Client: What is the target, and where does the binder sit?

Consultant: It is a primosomal replication protein PriB/PriC domain protein, possibly just one domain of it. The binder, an antibody Fv, sits on a mostly helical surface. All structures and binding effects here are computed, not measured.

Client: The target sequence is: MKRTDIEAMIQRYVEAEMAVLDGKSITFNGQQMSYENLSEIRKGRQEWERRLAASDRQSQGRPGYKLARFG

The starting design is: VH: EVQLVESGGGLVQPGGSLRLSCAASGYAFGYAYHNWVRQAPGKGLEWVGWINAEDGSPTYAADFKRRFTFSLDTSKSTAYLQMNSLRAEDTAVYYCAKGYSVRPGKIILKFVWGQGTLVTVSS VL: DIQMTQSPSSLSASVGDRVTITCSASQDISNYLNWYQQKPGKAPKVLIYFASTLQSGVPSRFSGSGSGTDFTLTISSLQPEDFATYYCQQAYDDSATFGQGTKVEIK

Co-folded model of the target and the binder:
């Protein structure tokens, strides 16, 4: 699965999350969802974020970049 | 419709204190990240920090940790910024902004902004 | 901190011109990049999020591109209402770092 495919899945979940947090009722993955389903939407997003992190680690070989410095 | 209305700005002397309010409507207040961003006259945007309304945990930009405190009143859908030991360089328009987390305990994807309240710190 | 650098700091353009603004991050931020427009005396408003996704109600002449460290905001045909200051903002970590802004002025 390409990195861009994983990023697209994350975006779908984030847009669903934003919609329910704004008080909307939406159809997502064939189900009606509202803010009552927020935790389910967040779990799906977090799963895809874990996949992105694993994909980045594999494609880069290691975390090679410096983090932000303390000022 | 999402709305954020800041209030409590005004003129204050150096060393003084001021509490800003951000009254929010049109969204699930208890699940949002409530941000404060300021803009000094003629300058760019500077993030002050946020408070996570789910658990009340704040995150401050390093320059503000000692003097600024965030709080919430969920029953009024209102976020607060308490500013202490104010200095002339704190003169700015202060915006509250609603954000969303897209990673665990992290990231604000985009901001929806209030109209701002002016704080002037002058002797 | 993730540093965000915008270029140019200002520009002058005519109605109908194609305008391009760039934003560079000090580290890989994937596509976690937003663009805001701010008119004088007004609050900023979001134009683009996730680097390239247009906010609802924003005209299609605005577009965003980029991933990783280099990002571009493009206005394909500048309109009178587009004279404003534009900011990029990284949404990658637990701080909201903004670029210094790009002022777009009418020629």
């Amino acid at each position: 699965m390409k990195r861009t495919d994983i990023e697209a899945m994350i975006q779908r979940y984030v847009e669903a999350e934003m919609a329910v947090l704004d008080g909307k009722s939406i159809t997502f993955n064939g189900q009606q969802m509202s803010y009552e389903n927020l935790s389910e939407i967040r779990k799906g997003r977090q799963e895809w974020e874990r996949r992105l992190a694993a994909s980045d680690r594999q494609s880069q070989g290691r975390p090679g970049y410096k983090l932000a410095r303390f000022g | 419709e999402v709305q954020l209305v800041e209030s409590g700005g005004g003129l204050v002397q150096p060393g003084g204190s001021l509490r800003l309010s951000c009254a929010a409507s049109g969204y699930a207040f208890g699940y949002a990240y409530h941000n404060w961003v300021r803009q000094a006259p003629g300058k760019g945007l500077e993030w002050v920090g946020w408070i996570n309304a789910e658990d009340g945990s704040p995150t401050y930009a390093a320059d503000f940790k000692r003097r600024f405190t965030f709080s919430l009143d969920t029953s009024k859908s209102t976020a607060y910024l308490q500013m202490n030991s104010l200095r002339a360089e704190d003169t700015a328009v202060y915006y509250c902004a609603k954000g969303y987390s897209v990673r665990p305990g992290k990231i604000i994807l985009k901001f929806v902004w209030g109209q701002g309240t002016l704080v002037t710190v002058s002797s | 901190d993730i540093q965000m650098t915008q270029s140019p700091s200002s520009l002058s353009a005519s109605v109908g011109d194609r305008v391009t603004i760039t934003c560079s991050a000090s580290q890989d931020i994937s596509n976690y990049l937003n663009w805001y427009q701010q008119k004088p005396g007004k609050a900023p408003k979001v134009l683009i999020y996730f680097a390239s996704t247009l906010q609802s109600g924003v005209p299609s002449r605005f577009s965003g591109s980029g991933s990783g460290t280099d990002f571009t905001l493009t206005i394909s045909s500048l309109q009178p209402e587009d004279f404003a200051t534009y900011y990029c903002q990284q949404a990658y970590d637990d701080s909201a770092t903004f670029g210094q802004g790009t002022k777009v002025e009418i020629k």

Consultant: I mark binder residues HC or LC, for heavy or light chain, and leave target residues unmarked. Numbering is sequential along each chain.

Client: The first round combines HC E54->Y, LC Y32->A and LC F50->L. Does the variant or the starting design bind more tightly?

Consultant: The starting design, by prediction, so it stays. Originally, HC E54 forms a salt bridge with R42, LC F50 packs against Q11 and V14, and LC Y32 grazes I10 and E49. The variant has no reliable placement, so I cannot apportion the loss.

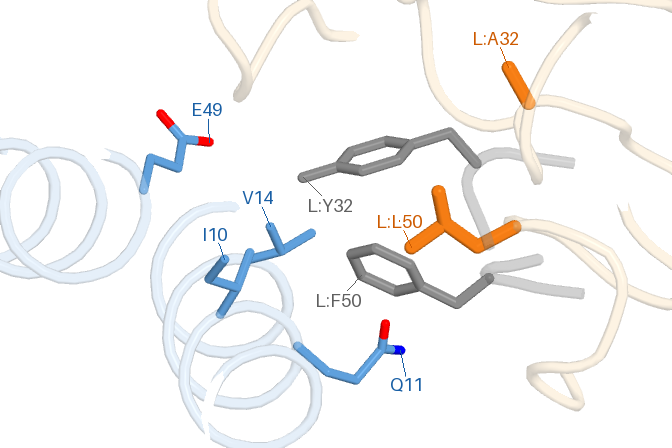
LC F50->L and LC Y32->A near I10, Q11, V14 and E49, with old side chains gray, new ones orange and target residues blue. Each close-up shows one of several predicted models, with close polar atoms joined by dashes; the text goes by what most predictions agree on, which may be fewer bonds.

Client: Predict the consequence of HC A28->I, HC K106->G and LC A91->G.

Consultant: Probably stronger engagement, making this the best design so far. HC 28, in CDR-H1, trades a backbone hydrogen bond with L21 for glancing contact with D22 and G23. Neither other position holds the target. The binder shifts: HC E54 leaves R42 to hydrogen-bond with Y35, while the HC S101 backbone bonds to R42 and LC Y32 to E49. No single substitution can take the credit.

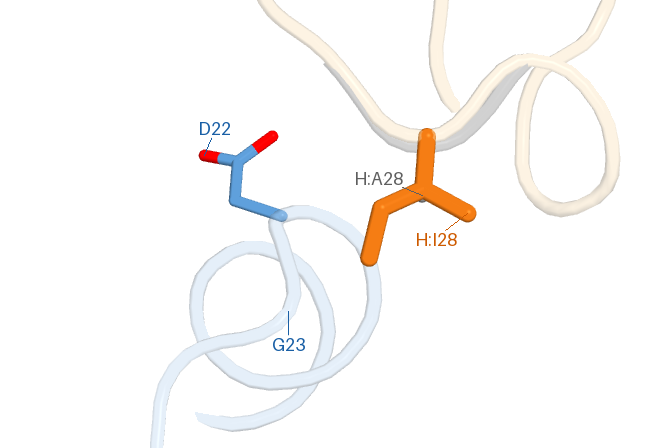
HC A28->I beside D22 and G23, with the old binder overlaid on the new pose.

Client: How does HC R103->Y with HC P104->R fare against the best design so far?

Consultant: About equally in the prediction, so neither is kept. In CDR-H3, HC 103 goes from brushing R45 and E49 to brushing R45 and Q46, and HC 104 loses its faint contact with R45 and Q46. Little seems at stake in such light contacts.

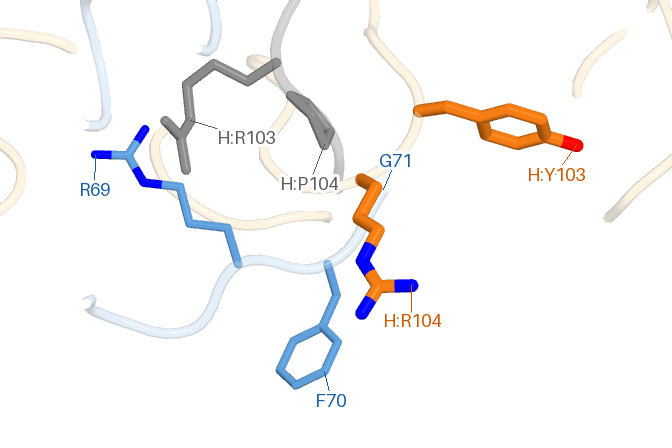
HC R103->Y and HC P104->R with R69, F70 and G71, the old binder overlaid on the new pose.

Client: Compare HC I28->T plus HC E54->L with the best design so far. Which binds more tightly?

Consultant: Neither; they are predicted to be equivalent, and nothing is carried forward. HC T28 loses the light touch on D22 and G23. HC L54 only grazes Y35, its side chain unable to hydrogen-bond, while HC Y31 gains packing on G23. The bond to Y35 looks dispensable.

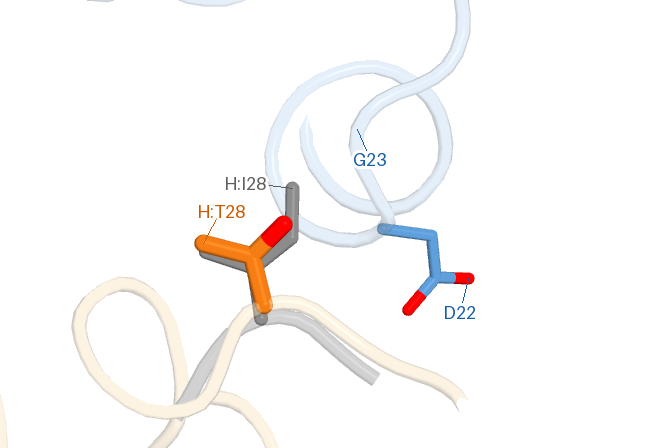
HC I28->T near D22 and G23.

Client: What should HC P104->R with HC K110->L do to engagement?

Consultant: Probably strengthen it, and both are kept. Neither new side chain holds the target, although HC K110 used to pack on M18. In a shifted pose, HC F111 takes over M18, LC D28 forms a salt bridge with R3, and LC S30 hydrogen-bonds to E7. That may outweigh losing the HC S101 and LC Y32 bonds and LC Y49's packing on M18.

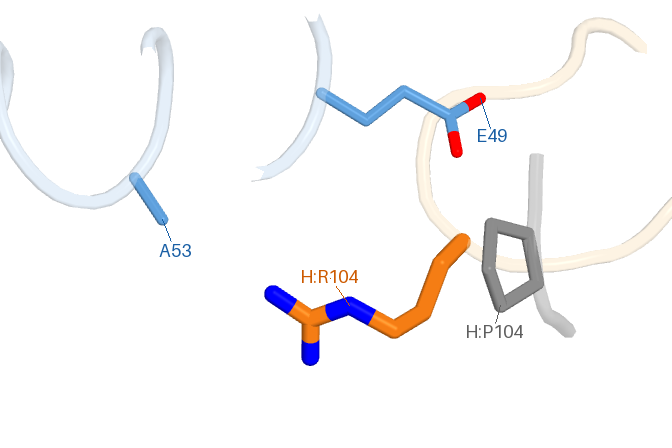
HC P104->R with E49 and A53, the old binder overlaid on the new pose.

Client: How does the variant with HC G106->E and HC L109->Y fare?

Consultant: Worse, by prediction, so it is dropped. HC 106 makes no lasting contact either way, and HC 109 packs on M18 as leucine or tyrosine. Elsewhere, LC Y49 loses its packing on E15 and HC R103 comes close to R45, where like charges may repel.

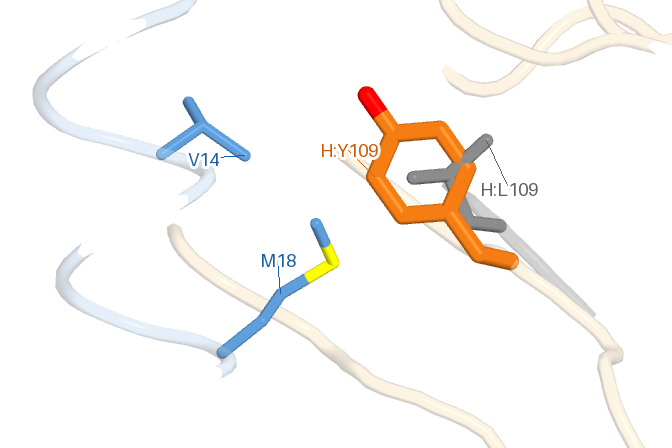
HC L109->Y beside V14 and M18.

Client: Which binds more tightly, HC Y31->F with HC K98->E or the best design so far?

Consultant: The best design so far, by a wide predicted margin. There, HC Y31 packs on L21 and Y35, and HC K98 forms a salt bridge with D22. The variant cannot be placed reliably. Facing D22 with another acid is the likelier cause, though the lost hydroxyl is not tested separately.

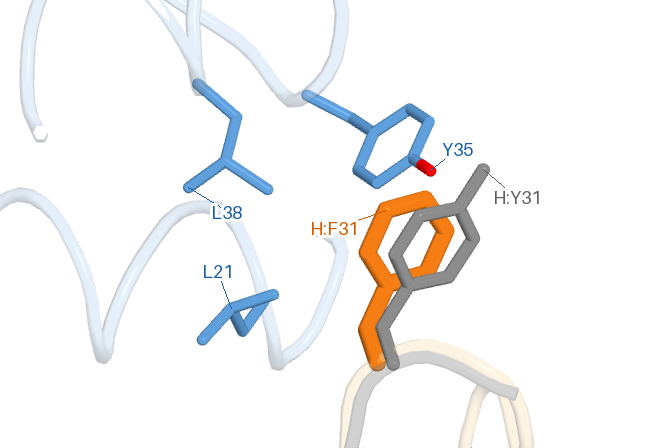
HC Y31->F near L21, Y35 and L38, with the variant overlaid on the earlier pose.

Client: Predict the effect of HC R104->E and LC N31->L.

Consultant: Probably weaker engagement, so both are discarded. HC 104 goes from no firm contact to grazing R45, and LC 31 still packs on E7. The binder moves, regaining the contacts given up in round five but losing HC F111 on M18, LC S30's bond to E7 and LC Y49's packing on E15. That looks like a poor exchange.

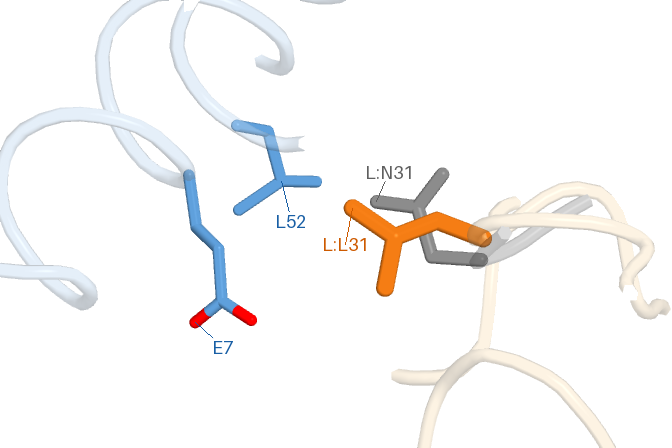
LC N31->L with E7 and L52, the old binder overlaid on the new pose.

Client: How does HC G99->S with LC D93->S fare?

Consultant: It is predicted to fare better and becomes the best design so far. HC 99 stays clear of the target, while LC 93, in CDR-L3, newly brushes R69. The pose shifts, but these slight contacts do not explain the gain.

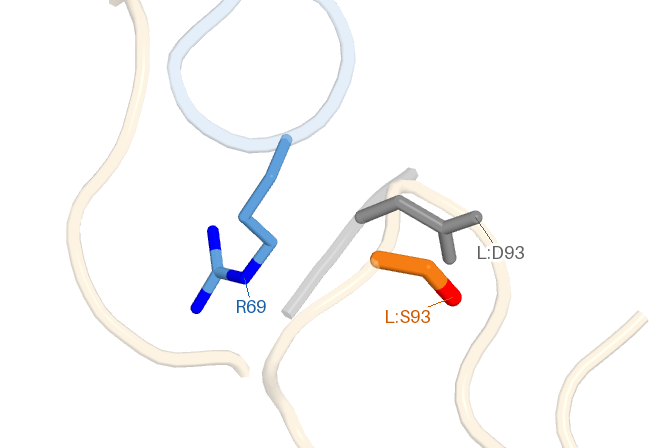
LC D93->S beside R69.

Client: Compare LC S30->Y plus LC F50->L with that design. Which binds more tightly?

Consultant: The best design so far, and by far in the prediction. LC 30, in CDR-L1, swaps its hydrogen bond to E7 for packing on L52 and A53, while LC L50 still packs on Q11 and V14. The pose changes, breaking LC D28's salt bridge with R3 and HC G106's backbone bond to E49. Tyrosine may be too bulky here, though LC F50->L has now appeared in two losing variants.

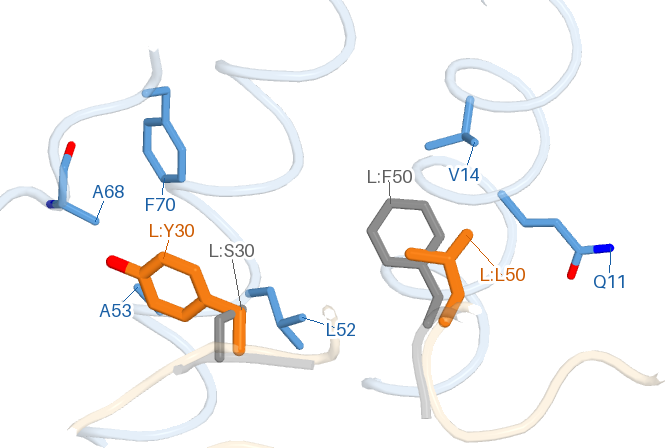
LC S30->Y and LC F50->L with Q11, V14, L52 and A53, the old binder overlaid on the new pose.

Client: What is the consequence of HC D55->E, HC V102->R and HC R103->Y?

Consultant: Probably weaker engagement, so none is kept. HC 55, in CDR-H2, is off the target either way. HC V102 packed on E17 and R45, and the HC R103 backbone bonded to R45; neither replacement keeps a stable contact.

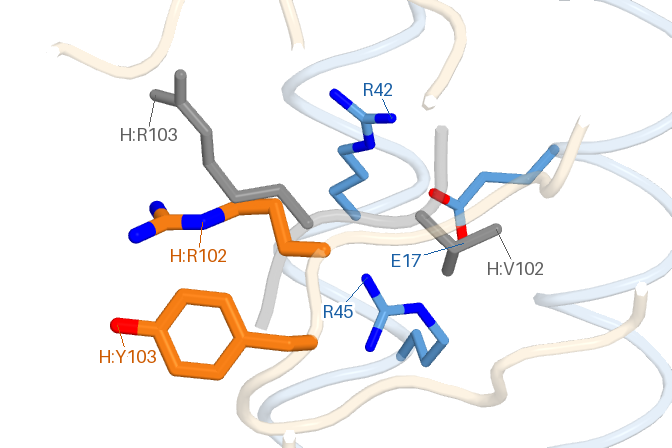
HC V102->R and HC R103->Y near E17, R42 and R45.

Client: How do HC P58->T, HC V102->R and HC R103->Y fare together?

Consultant: Far worse, by prediction, and they are dropped. In a shifted pose, HC 102 trades its packing for a backbone bond to R45, and HC 103 trades that bond for packing on E49. HC 58 holds nothing before or after, so any effect of losing the rigid proline is presumably indirect.

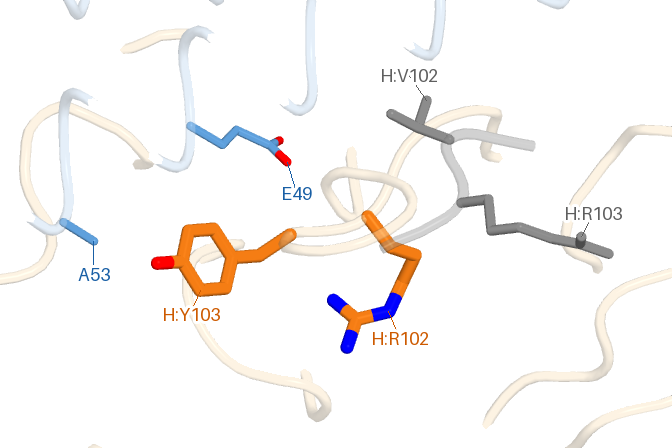
HC V102->R and HC R103->Y with E49 and A53, the old binder overlaid on the new pose.

Client: Which binds more tightly, HC G105->A with LC Y92->F or the best design so far?

Consultant: The best design so far is predicted to be much tighter. HC G105 skims R45, E49 and R69, while LC Y92 packs on K66 and bonds to R69 through its backbone. Both replacements lose contact, and HC G106's bond to E49 goes too. The loop may need glycine's flexibility, or the hydroxyl may help seat LC Y92.

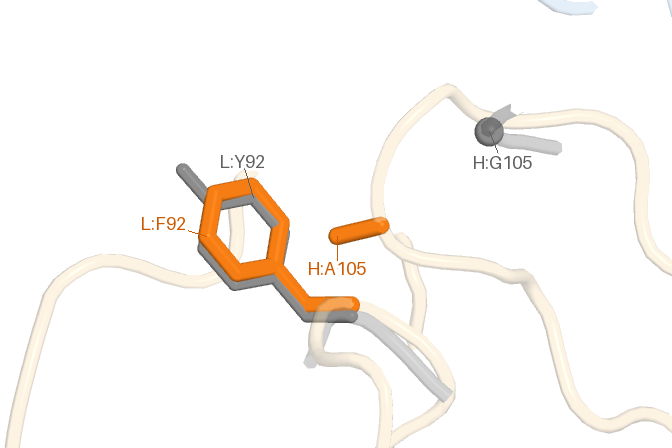
HC G105->A and LC Y92->F, the old binder overlaid on the new pose, with no target residue close enough to draw.

Client: Predict the result of HC R104->K, HC G106->R and LC S30->I.

Consultant: Probably much weaker engagement, so all are discarded. HC 104 loses its backbone bond to R45 and packing on G71, and HC 106 its backbone bond to E49. LC I30 packs on E7, I10 and L52 but gives up serine's hydrogen bond to E7. The binder shifts, and LC Y49's bond to E15 breaks. Added packing apparently fails to replace these polar links.

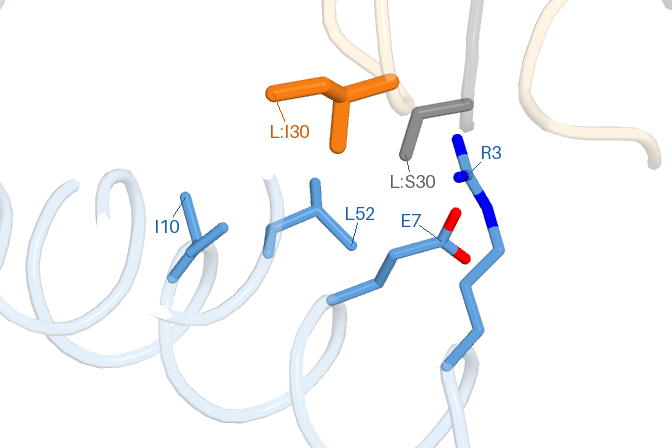
LC S30->I among R3, E7, I10 and L52.

Client: How do HC V102->R and HC R103->Y fare on their own?

Consultant: About equally in the prediction, so the best design so far stands. HC R102 merely grazes R42, and HC F111 leaves M18, but HC Y103 packs on R42 and makes backbone bonds to R45 and Q46, perhaps compensating. This implicates HC D55->E and HC P58->T in the earlier losses, at least alongside this pair.

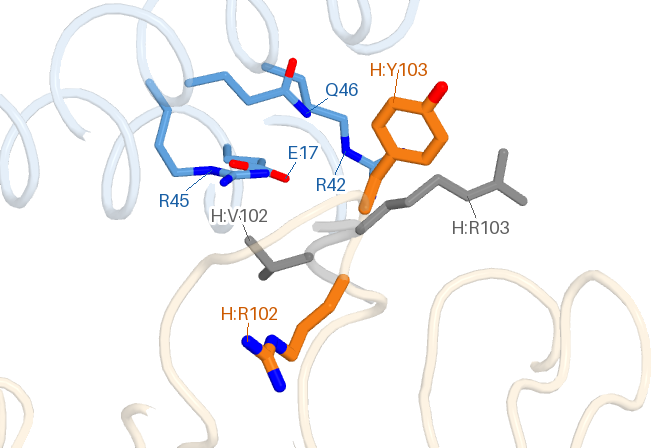
HC V102->R and HC R103->Y with E17, R42, R45 and Q46.

Client: Compare HC Y31->V, HC G105->Q and LC Y92->F with the best design so far. Which binds more tightly?

Consultant: The best design so far, by prediction. HC V31 preserves the packing on L21 and Y35, HC Q105 brushes only E49, and LC F92 again loses K66 and R69. Both rounds altering HC G105 and LC Y92 lose ground, but their effects cannot be separated.

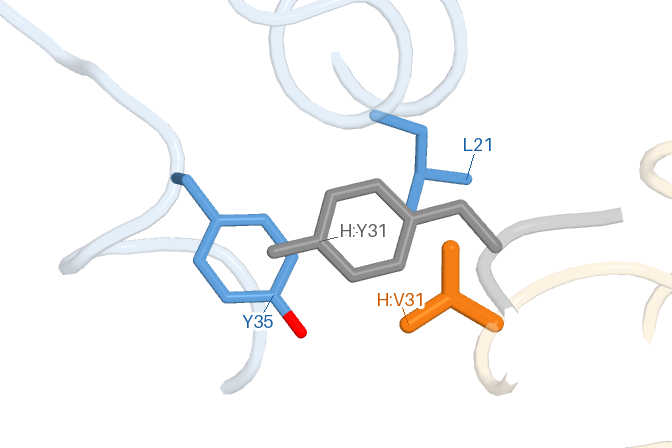
HC Y31->V against L21 and Y35.

Client: Which design is best overall?

Consultant: The one from round nine, predicted to bind far better than the start, with moderate confidence in its interface. It carries HC A28->I, HC G99->S, HC P104->R, HC K106->G, HC K110->L, LC A91->G and LC D93->S.

Its sequence is: VH: EVQLVESGGGLVQPGGSLRLSCAASGYIFGYAYHNWVRQAPGKGLEWVGWINAEDGSPTYAADFKRRFTFSLDTSKSTAYLQMNSLRAEDTAVYYCAKSYSVRRGGIILLFVWGQGTLVTVSS VL: DIQMTQSPSSLSASVGDRVTITCSASQDISNYLNWYQQKPGKAPKVLIYFASTLQSGVPSRFSGSGSGTDFTLTISSLQPEDFATYYCQQGYSDSATFGQGTKVEIK

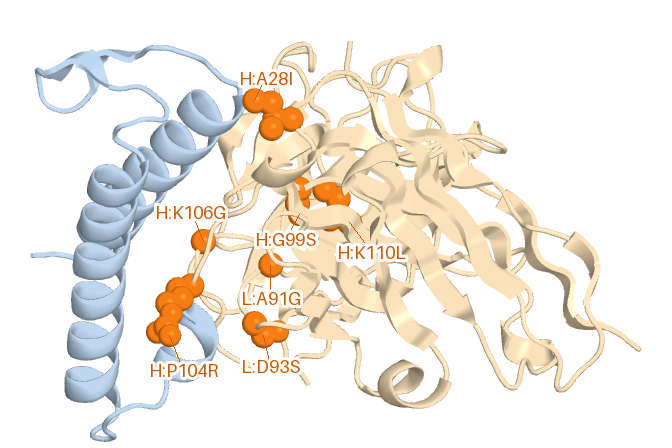
The final complex, target pale blue and binder pale orange, with side chains that differ from the start as orange spheres.

Client: What does this target want from a binder?

Consultant: The predictions favor aromatic packing: HC Y31 on L21 and Y35, HC Y100 on M18 and L21, HC F111 on M18, LC F50 on Q11 and V14, and LC Y92 on K66. Around that, they favor opposite charges, HC K98 for D22 and LC D28 for R3, and hydroxyl groups, with HC Y100 bonding to D22, LC S30 and LC S67 to E7, LC Y49 to E15 and LC T53 to Q11. The CDR-H3 backbone meets R42, R45 and E49, apparently helped by glycines at HC 105 and HC 106.

Though drawn from combined substitutions, the predictions argue against an acid at HC 98, bulky hydrophobic residues at LC 30, and replacing those glycines, LC F50 or LC Y92.